# Fitting a nanobody to a Pseudomonas resolvase

This site on a Pseudomonas resolvase sets a helix rich in charged and polar side chains beside a strand bearing aromatic ones. The chemical problem for a binder is to cover the greasy surfaces while replacing the hydrogen bonds that polar groups would otherwise make with water. All structures and binding outcomes here are computed predictions, not measurements.

Target sequence: MTATIAYVRVSTDDQTTEAQRHAISQRFNVSEWFSDEATSGATKALQREGFKALHAYARKGDTVVVAAIDRLGRDTIDVLETVEALKAKGVTVVSMREGVAADRKLTQFRPLC

Starting nanobody: QVQLAESGGGLVQAGGSLRLSCAASGRILKIDYEGWFRQAPGKERDFVAGIDGSSGKTYYADSVKGRFTITRDNYKNTLYLQMDSLKPEDTAVYYCKGIFTIGSPYRSTTVWGQGTLVTVSS

Modelled complex:
């Protein structure tokens, strides 16, 4: 059985966290949620405790949902590496804002229907 | 192990009111999000109302805005949906949903109730 998993960035002072949970919950039946604190630029996504736990949990055929692709990295290179790591496990990446990652190019997304 | 149990469904005439309850049991370290969804016969499950666990901010589907109110009683650990000015279109099975931190601070899990039937007659 495949699972839909969500990744969110959490801030004690930021209403963006609540918007992420709400937006994802409206469109997806998410079984498990993984989170990290929103911190400026210090740590690559693959080194964050919540994302590491997500990466270890996710299996081939699973879908990972984020509110926006910039949740998966501190910069463009980090995002690309993070998406590639998930795709290497056969995991589909979906961004609410950017859509579904295209099979042929990591930086291209198809709109959600 | 966290479980959710809905109650308060039933048959009501159009224009009437009902209050749904969703009681949570089990050990919960943090409530991240709670909400109500509904599924009418032959249709997909739709969002109705939600409340964020941290801020308490509420969200409503356009179709219920102004008629339904989501609230939470932290003492009773119970989520409510007050449904006023009910219409036949509101007929559905209503499900409560929670996103709860149970063990690890980096991981939360979604729990669904079994649903309660609301029938609104014309």
């Amino acid at each position: 059985m495949t699972a839909t998993i969500a990744y969110v960035r959490v801030s004690t002072d930021d209403q963006t966290t609540e918007a992420q949970r709400h937006a994802i919950s409206q469109r997806f039946n998410v079984s498990e949620w993984f989170s990290d604190e929103a911190t400026s630029g210090a740590t690559k996504a693959l080194q964050r405790e919540g994302f590491k736990a997500l990466h270890a949990y996710a299996r081939k055929g699973d879908t990972v949902v984020v509110a926006a692709i910039d949740r998966l990295g501190r910069d463009t290179i980090d995002v690309l590496e993070t998406v590639e790591a998930l795709k290497a496990k056969g995991v589909t990446v979906v961004s609410m804002r950017e859509g579904v990652a295209a099979d042929r190019k990591l930086t291209q997304f198809r709109p959600l229907c | 192990q966290v479980q959710l149990a809905e109650s308060g469904g039933g048959l009501v005439q159009a224009g009437g009111s009902l209050r749904l309850s969703c009681a949570a049991s089990g050990r919960i370290l943090k409530i991240d999000y709670e909400g109500w969804f509904r599924q009418a016969p032959g249709k997909e499950r739709d969002f109705v109302a939600g409340i964020d666990g941290s801020s308490g901010k509420t969200y409503y589907a356009d179709s219920v805005k102004g008629r339904f109110t989501i609230t939470r009683d932290n003492y009773k650990n119970t989520l409510y949906l007050q449904m006023d000015s009910l219409k036949p279109e509101d007929t559905a099975v209503y499900y409560c949903k929670g996103i709860f931190t149970i063990g690890s601070p980096y991981r939360s899990t979604t729990v669904w109730g079994q649903g309660t039937l609301v029938t609104v007659s014309s």

Numbering runs sequentially along each chain, with no antibody scheme. Target residues are always labelled as such, and the rest belong to the nanobody.

At the start, CDR3 residues 106 to 110 run along target residues S31 to S35, joined by backbone hydrogen bonds. CDR1, CDR2 and framework residue F47 face the helix carrying target E18, R21 and H22. Each step mutates the parent sequence, meaning the best design so far.

Step 1. Q: What does I99L+S108H do in CDR3? A: It scores below the parent sequence. L99 rests against target W33 as isoleucine does. H108 keeps the backbone hydrogen bond to target W33, adds packing against target W33 and F34, and bonds to target S35. These gains come with losses: D32 no longer leans on target R21, and T109 loses its bond to the backbone of target S31.

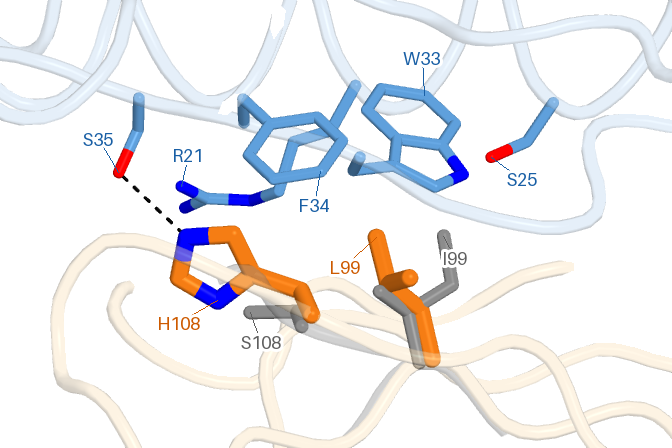
S108H and I99L near target W33, F34 and S35, with old side chains in gray, new ones in orange and target residues in blue. Dashes in these pictures mark polar contacts in a single prediction; the text counts only contacts that most of the models share.

Step 2. Q: How does K97I+R107H+S108D fare? A: Predicted binding is greatly reduced, and no reliable complex emerges. In the parent sequence, K97 hydrogen-bonds to target S25, while R107 forms a salt bridge with target E32 and lies against target F34 and Y57. Removing positive charges and adding a negative one plausibly suits this acid-bearing strand poorly.

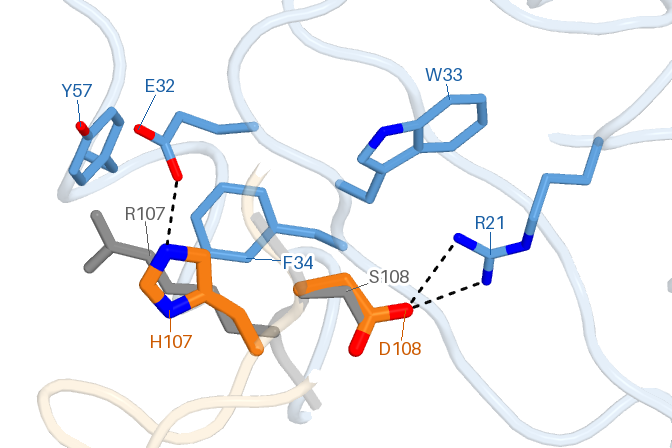
R107H and S108D beside target E32, W33, F34 and Y57.

Step 3. Q: What happens with Y33Q+S108K+T110N? A: The variant ranks far worse, with its placement uncertain. Glutamine removes the CDR1 ring that contacts and hydrogen-bonds to target H22. Asparagine replaces a CDR3 threonine that bonds to target W33 and the backbone of target V30. Either loss could matter, as could the long lysine at 108.

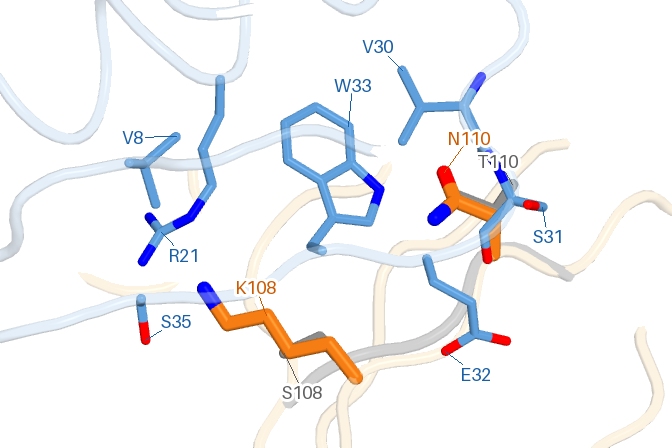
T110N and S108K, laid onto the earlier design's pose, near target V30, S31 and W33.

Step 4. Q: Where does D32W+S55N rank? A: Below the parent sequence. In CDR1, tryptophan keeps the aspartate's contact with target R21 and also reaches target V10. In CDR2, asparagine preserves the serine's hydrogen bond to target E18, and Y59 gains one to the same residue. The contacts do not explain the decline.

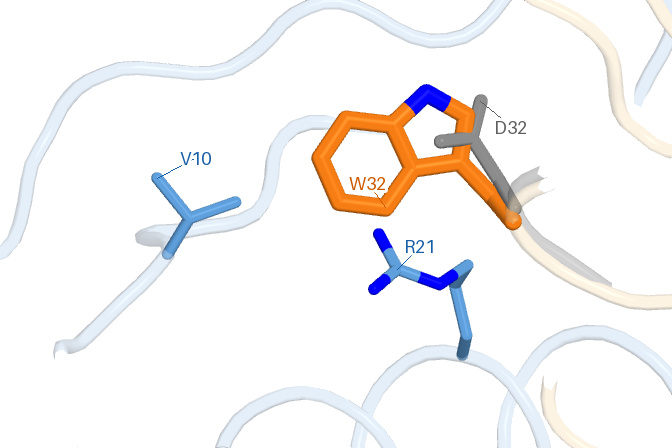
D32W next to target V10 and R21.

Step 5. Q: What is the effect of D52Y+S108L? A: It is expected to hurt considerably. D52 in CDR2 forms a salt bridge with target R21, which tyrosine gives up while reaching target H22. Y33 and F47 both lose contact with that histidine, suggesting that the new ring displaces them. L108 keeps the backbone bond to target W33 and also presses against that residue.

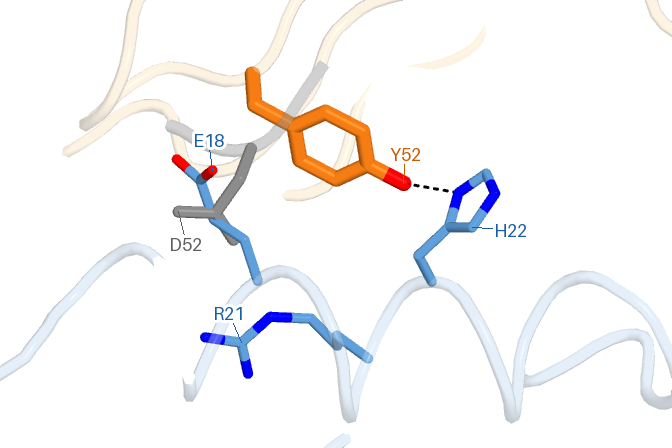
D52Y among target E18, R21 and H22.

Step 6. Q: How does Y59T+R107M+S108D compare? A: It scores far below the parent sequence and has no dependable binding geometry. Threonine lacks the ring that Y59 sets against target H22. Methionine retains much of the length of R107 but cannot form its salt bridge with target E32. That lost charge is a possible cause, though the mutations cannot be separated.

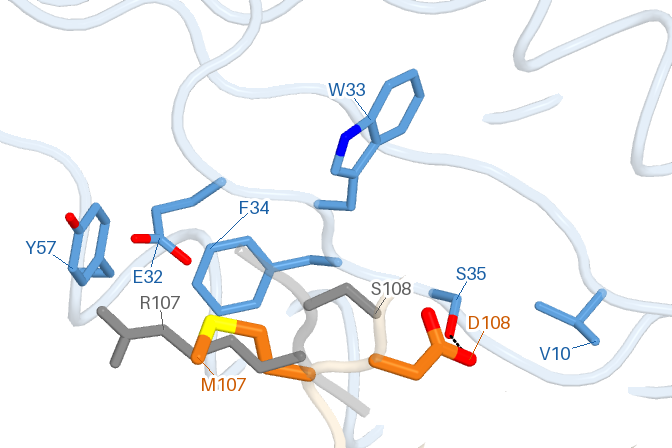
R107M and S108D with target E32, W33, F34 and Y57.

Step 7. Q: What comes of S54R+S104P? A: Predicted binding is improved, and this becomes the parent sequence. S54 in CDR2 only grazes target R21, whereas arginine forms a salt bridge with target D14, despite lying near the positive charge of target R21. Position 104 makes no consistent target contact before or after, but proline may stiffen CDR3, where Y106 now also meets target A53. Either mutation could be responsible.

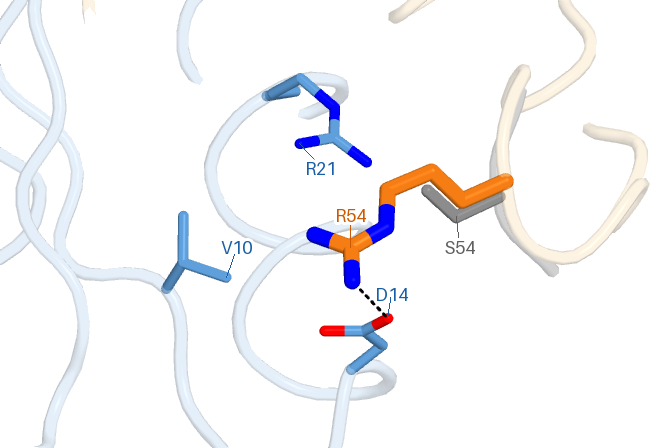
S54R near target D14 and R21.

Step 8. Q: What does D32L+Y106F+S108R do? A: It ranks far worse, and the complex cannot be modelled with confidence. In the parent sequence, D32 has a backbone hydrogen bond to target R21, and Y106 nestles against target E49, G50 and A53. Phenylalanine keeps the ring, so the removal of an acid near target R21 or the bulky arginine beside target W33 seems a likelier cause.

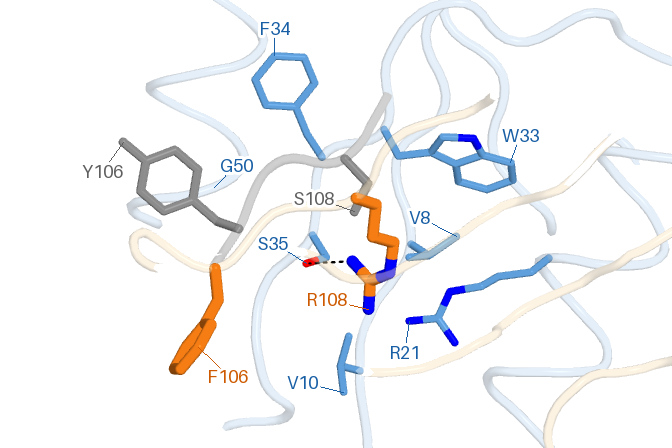
S108R and Y106F near target R21, W33, S35 and G50.

Step 9. Q: How does K57L+S108P fare? A: Predicted binding is sharply reduced, leaving no trustworthy pose. Leucine removes a CDR2 positive charge lying against target E18. Proline has no backbone NH and restricts the shape of the chain, so it probably disrupts the pairing between position 108 and target W33.

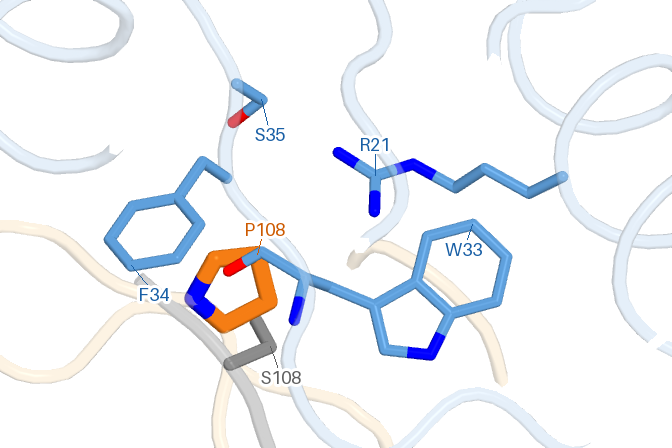
S108P beside target W33, F34 and S35.

Step 10. Q: What happens with D32N+T109D? A: The pair scores far below the parent sequence, with no settled position on the target. T109 hydrogen-bonds to target E32 and the backbone of target S31. Aspartate would put a negative charge beside that glutamate, a likely source of repulsion. D32N also removes a negative charge near target R21.

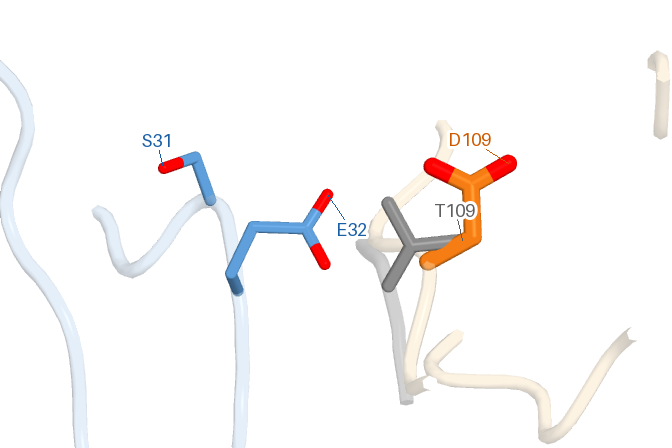
T109D, laid onto the earlier design's pose, beside target S31 and E32.

Step 11. Q: Where does D52L+G53P rank? A: It ranks better, and both CDR2 mutations are carried forward. D52 bridges to target R21 but also sits close to the like charge of target E18. Leucine gives up the bridge and lies against that glutamate without repelling it. Proline adds packing on target E18 where glycine has no steady contact. The backbones of R54 and S55 now bond to the same residue, while K57 loses touch with it. Charge relief and a firmer loop may both contribute.

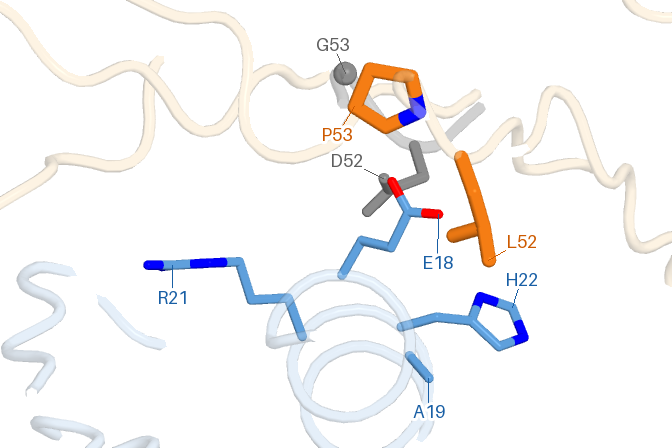
D52L and G53P facing target E18, A19, R21 and H22.

Step 12. Q: What is the effect of D32F+R107S? A: It is expected to hurt badly, and the modelled placement is unreliable. Serine is too short and too neutral to replace the contacts of R107 with target E32, F34 and Y57. Phenylalanine also brings a large ring to the spot beside target R21, so the cost may be shared.

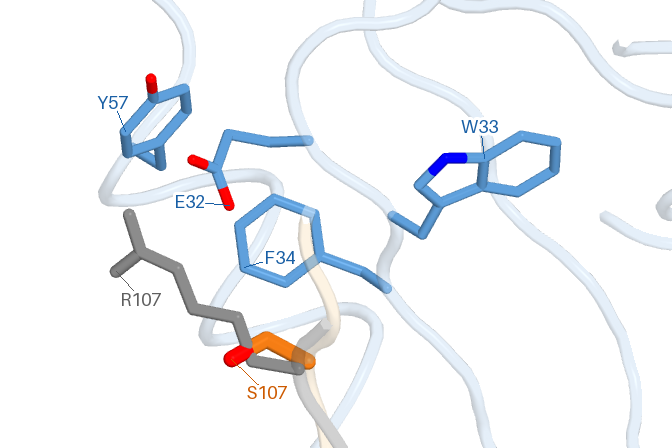
R107S with target E32, F34 and Y57.

Step 13. Q: How does L52Y+P53T compare? A: It scores below the parent sequence. Tyrosine keeps the leucine's contact with target E18 and bonds to target H22, but Y33 again loses its hold on that histidine, and F47 leaves target Q26. Threonine only brushes target E18, where proline sits against it. The echo of step 5 suggests that a tyrosine at 52 competes with Y33.

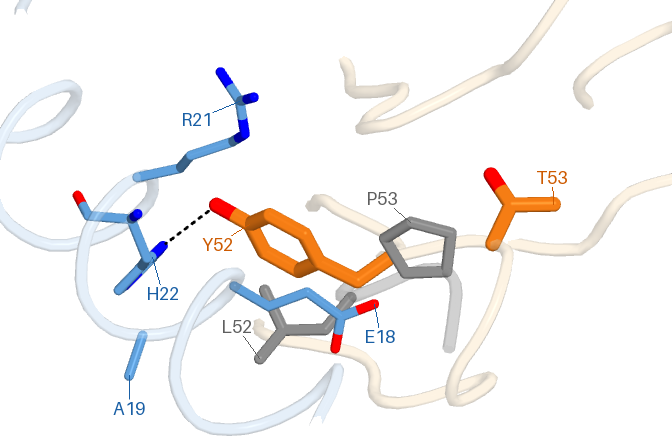
L52Y and P53T near target E18 and H22.

Step 14. Q: What comes of P53G+G103S+T109R? A: Predicted binding is reduced. R109 forms a salt bridge with target E32 but loses the threonine's bond to the backbone of target S31. Glycine trades the proline's packing on target E18 for a backbone hydrogen bond, and position 103 still has no lasting target contact. The new bridge may not repay a looser CDR2 and the loss of threonine's fit.

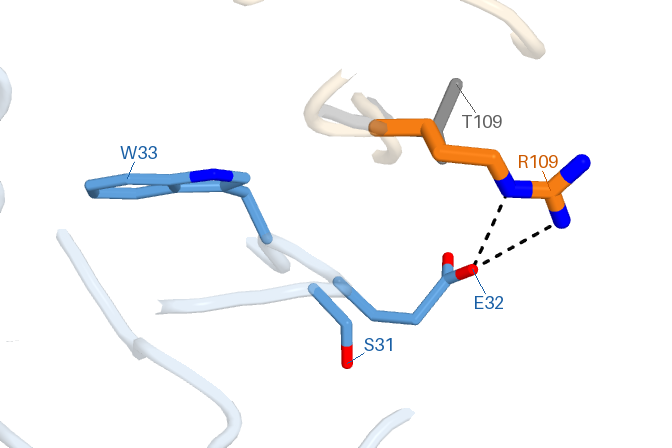
T109R beside target S31, E32 and W33.

Step 15. Q: What does I31T+R54S+K97L do? A: It scores above the parent sequence and replaces it. By now, R54 holds the target through a backbone bond to target E18. Serine keeps that bond and adds others to target E18 and the backbone of target Q15. Nearby, S55 switches from target E18 to target Q15, L52 reaches target A19, and K30 forms a salt bridge with target D14. T31 gains only a glancing contact with target E18, and L97 loses the lysine's bond to target S25. A closer fit along the helix is the likely benefit, though no single mutation can be credited.

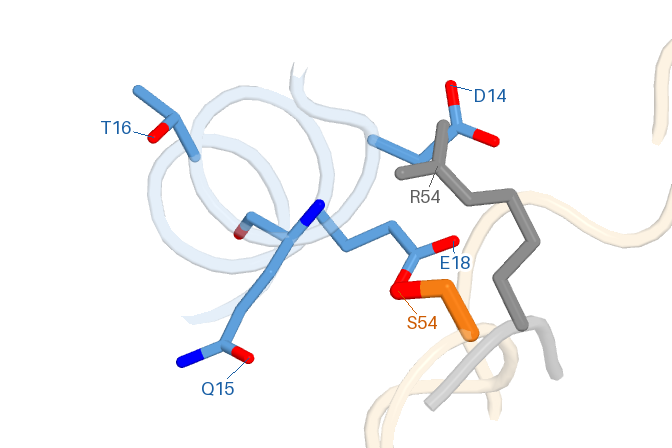
R54S among target D14, Q15, T16 and E18.

Step 16. Q: How does L52G+Y106E fare? A: Predicted binding is essentially unchanged, so the parent sequence stays. Glycine gives up nearly all of the leucine's contact with target Q15, E18 and A19. E106 keeps the backbone pairing with target S35 and still meets target G50, but not target E49 or A53. K30 loses its salt bridge to target D14 as D32 gains one to target R21. Either the lost packing matters little or other shifts offset it.

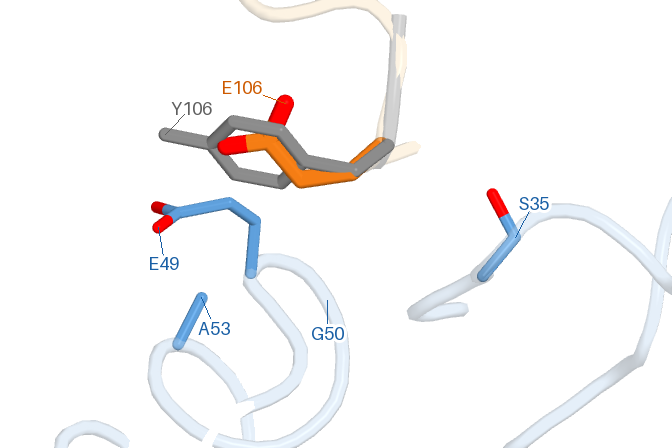
Y106E near target S35, E49, G50 and A53.

The best design comes from step 15 and carries I31T+D52L+G53P+K97L+S104P, with position 54 back at its original serine. It ranks far better than the start, and its interface is predicted with confidence.

Final sequence: QVQLAESGGGLVQAGGSLRLSCAASGRILKTDYEGWFRQAPGKERDFVAGILPSSGKTYYADSVKGRFTITRDNYKNTLYLQMDSLKPEDTAVYYCLGIFTIGPPYRSTTVWGQGTLVTVSS

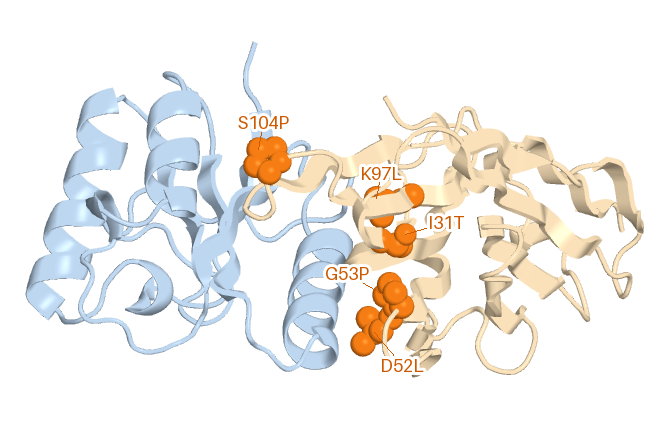
The final complex, with the target in pale blue, the nanobody in pale orange and side chains that differ from the start as orange spheres.

Along the target's strand, the predictions favor a CDR3 paired through the backbones of positions 106, 108 and 110. They favor arginine at 107 for target E32, F34 and Y57, a small serine at 108, and hydrogen-bonding threonines at 109 and 110. Every variant that alters 107 to 110 ranks worse, although each carries several mutations. The side chain at 106 appears more forgiving.

Along the helix, they favor the aromatic rings of Y33, F47 and Y59 around target H22. Near target Q15 and E18, the preferred pattern is an uncharged, non-aromatic residue at 52, proline at 53 and small hydroxyl side chains at 54 and 55, with K30 pairing with target D14. They argue against tyrosine at 52, an acid facing target E32, and bulk, charge or proline at 108.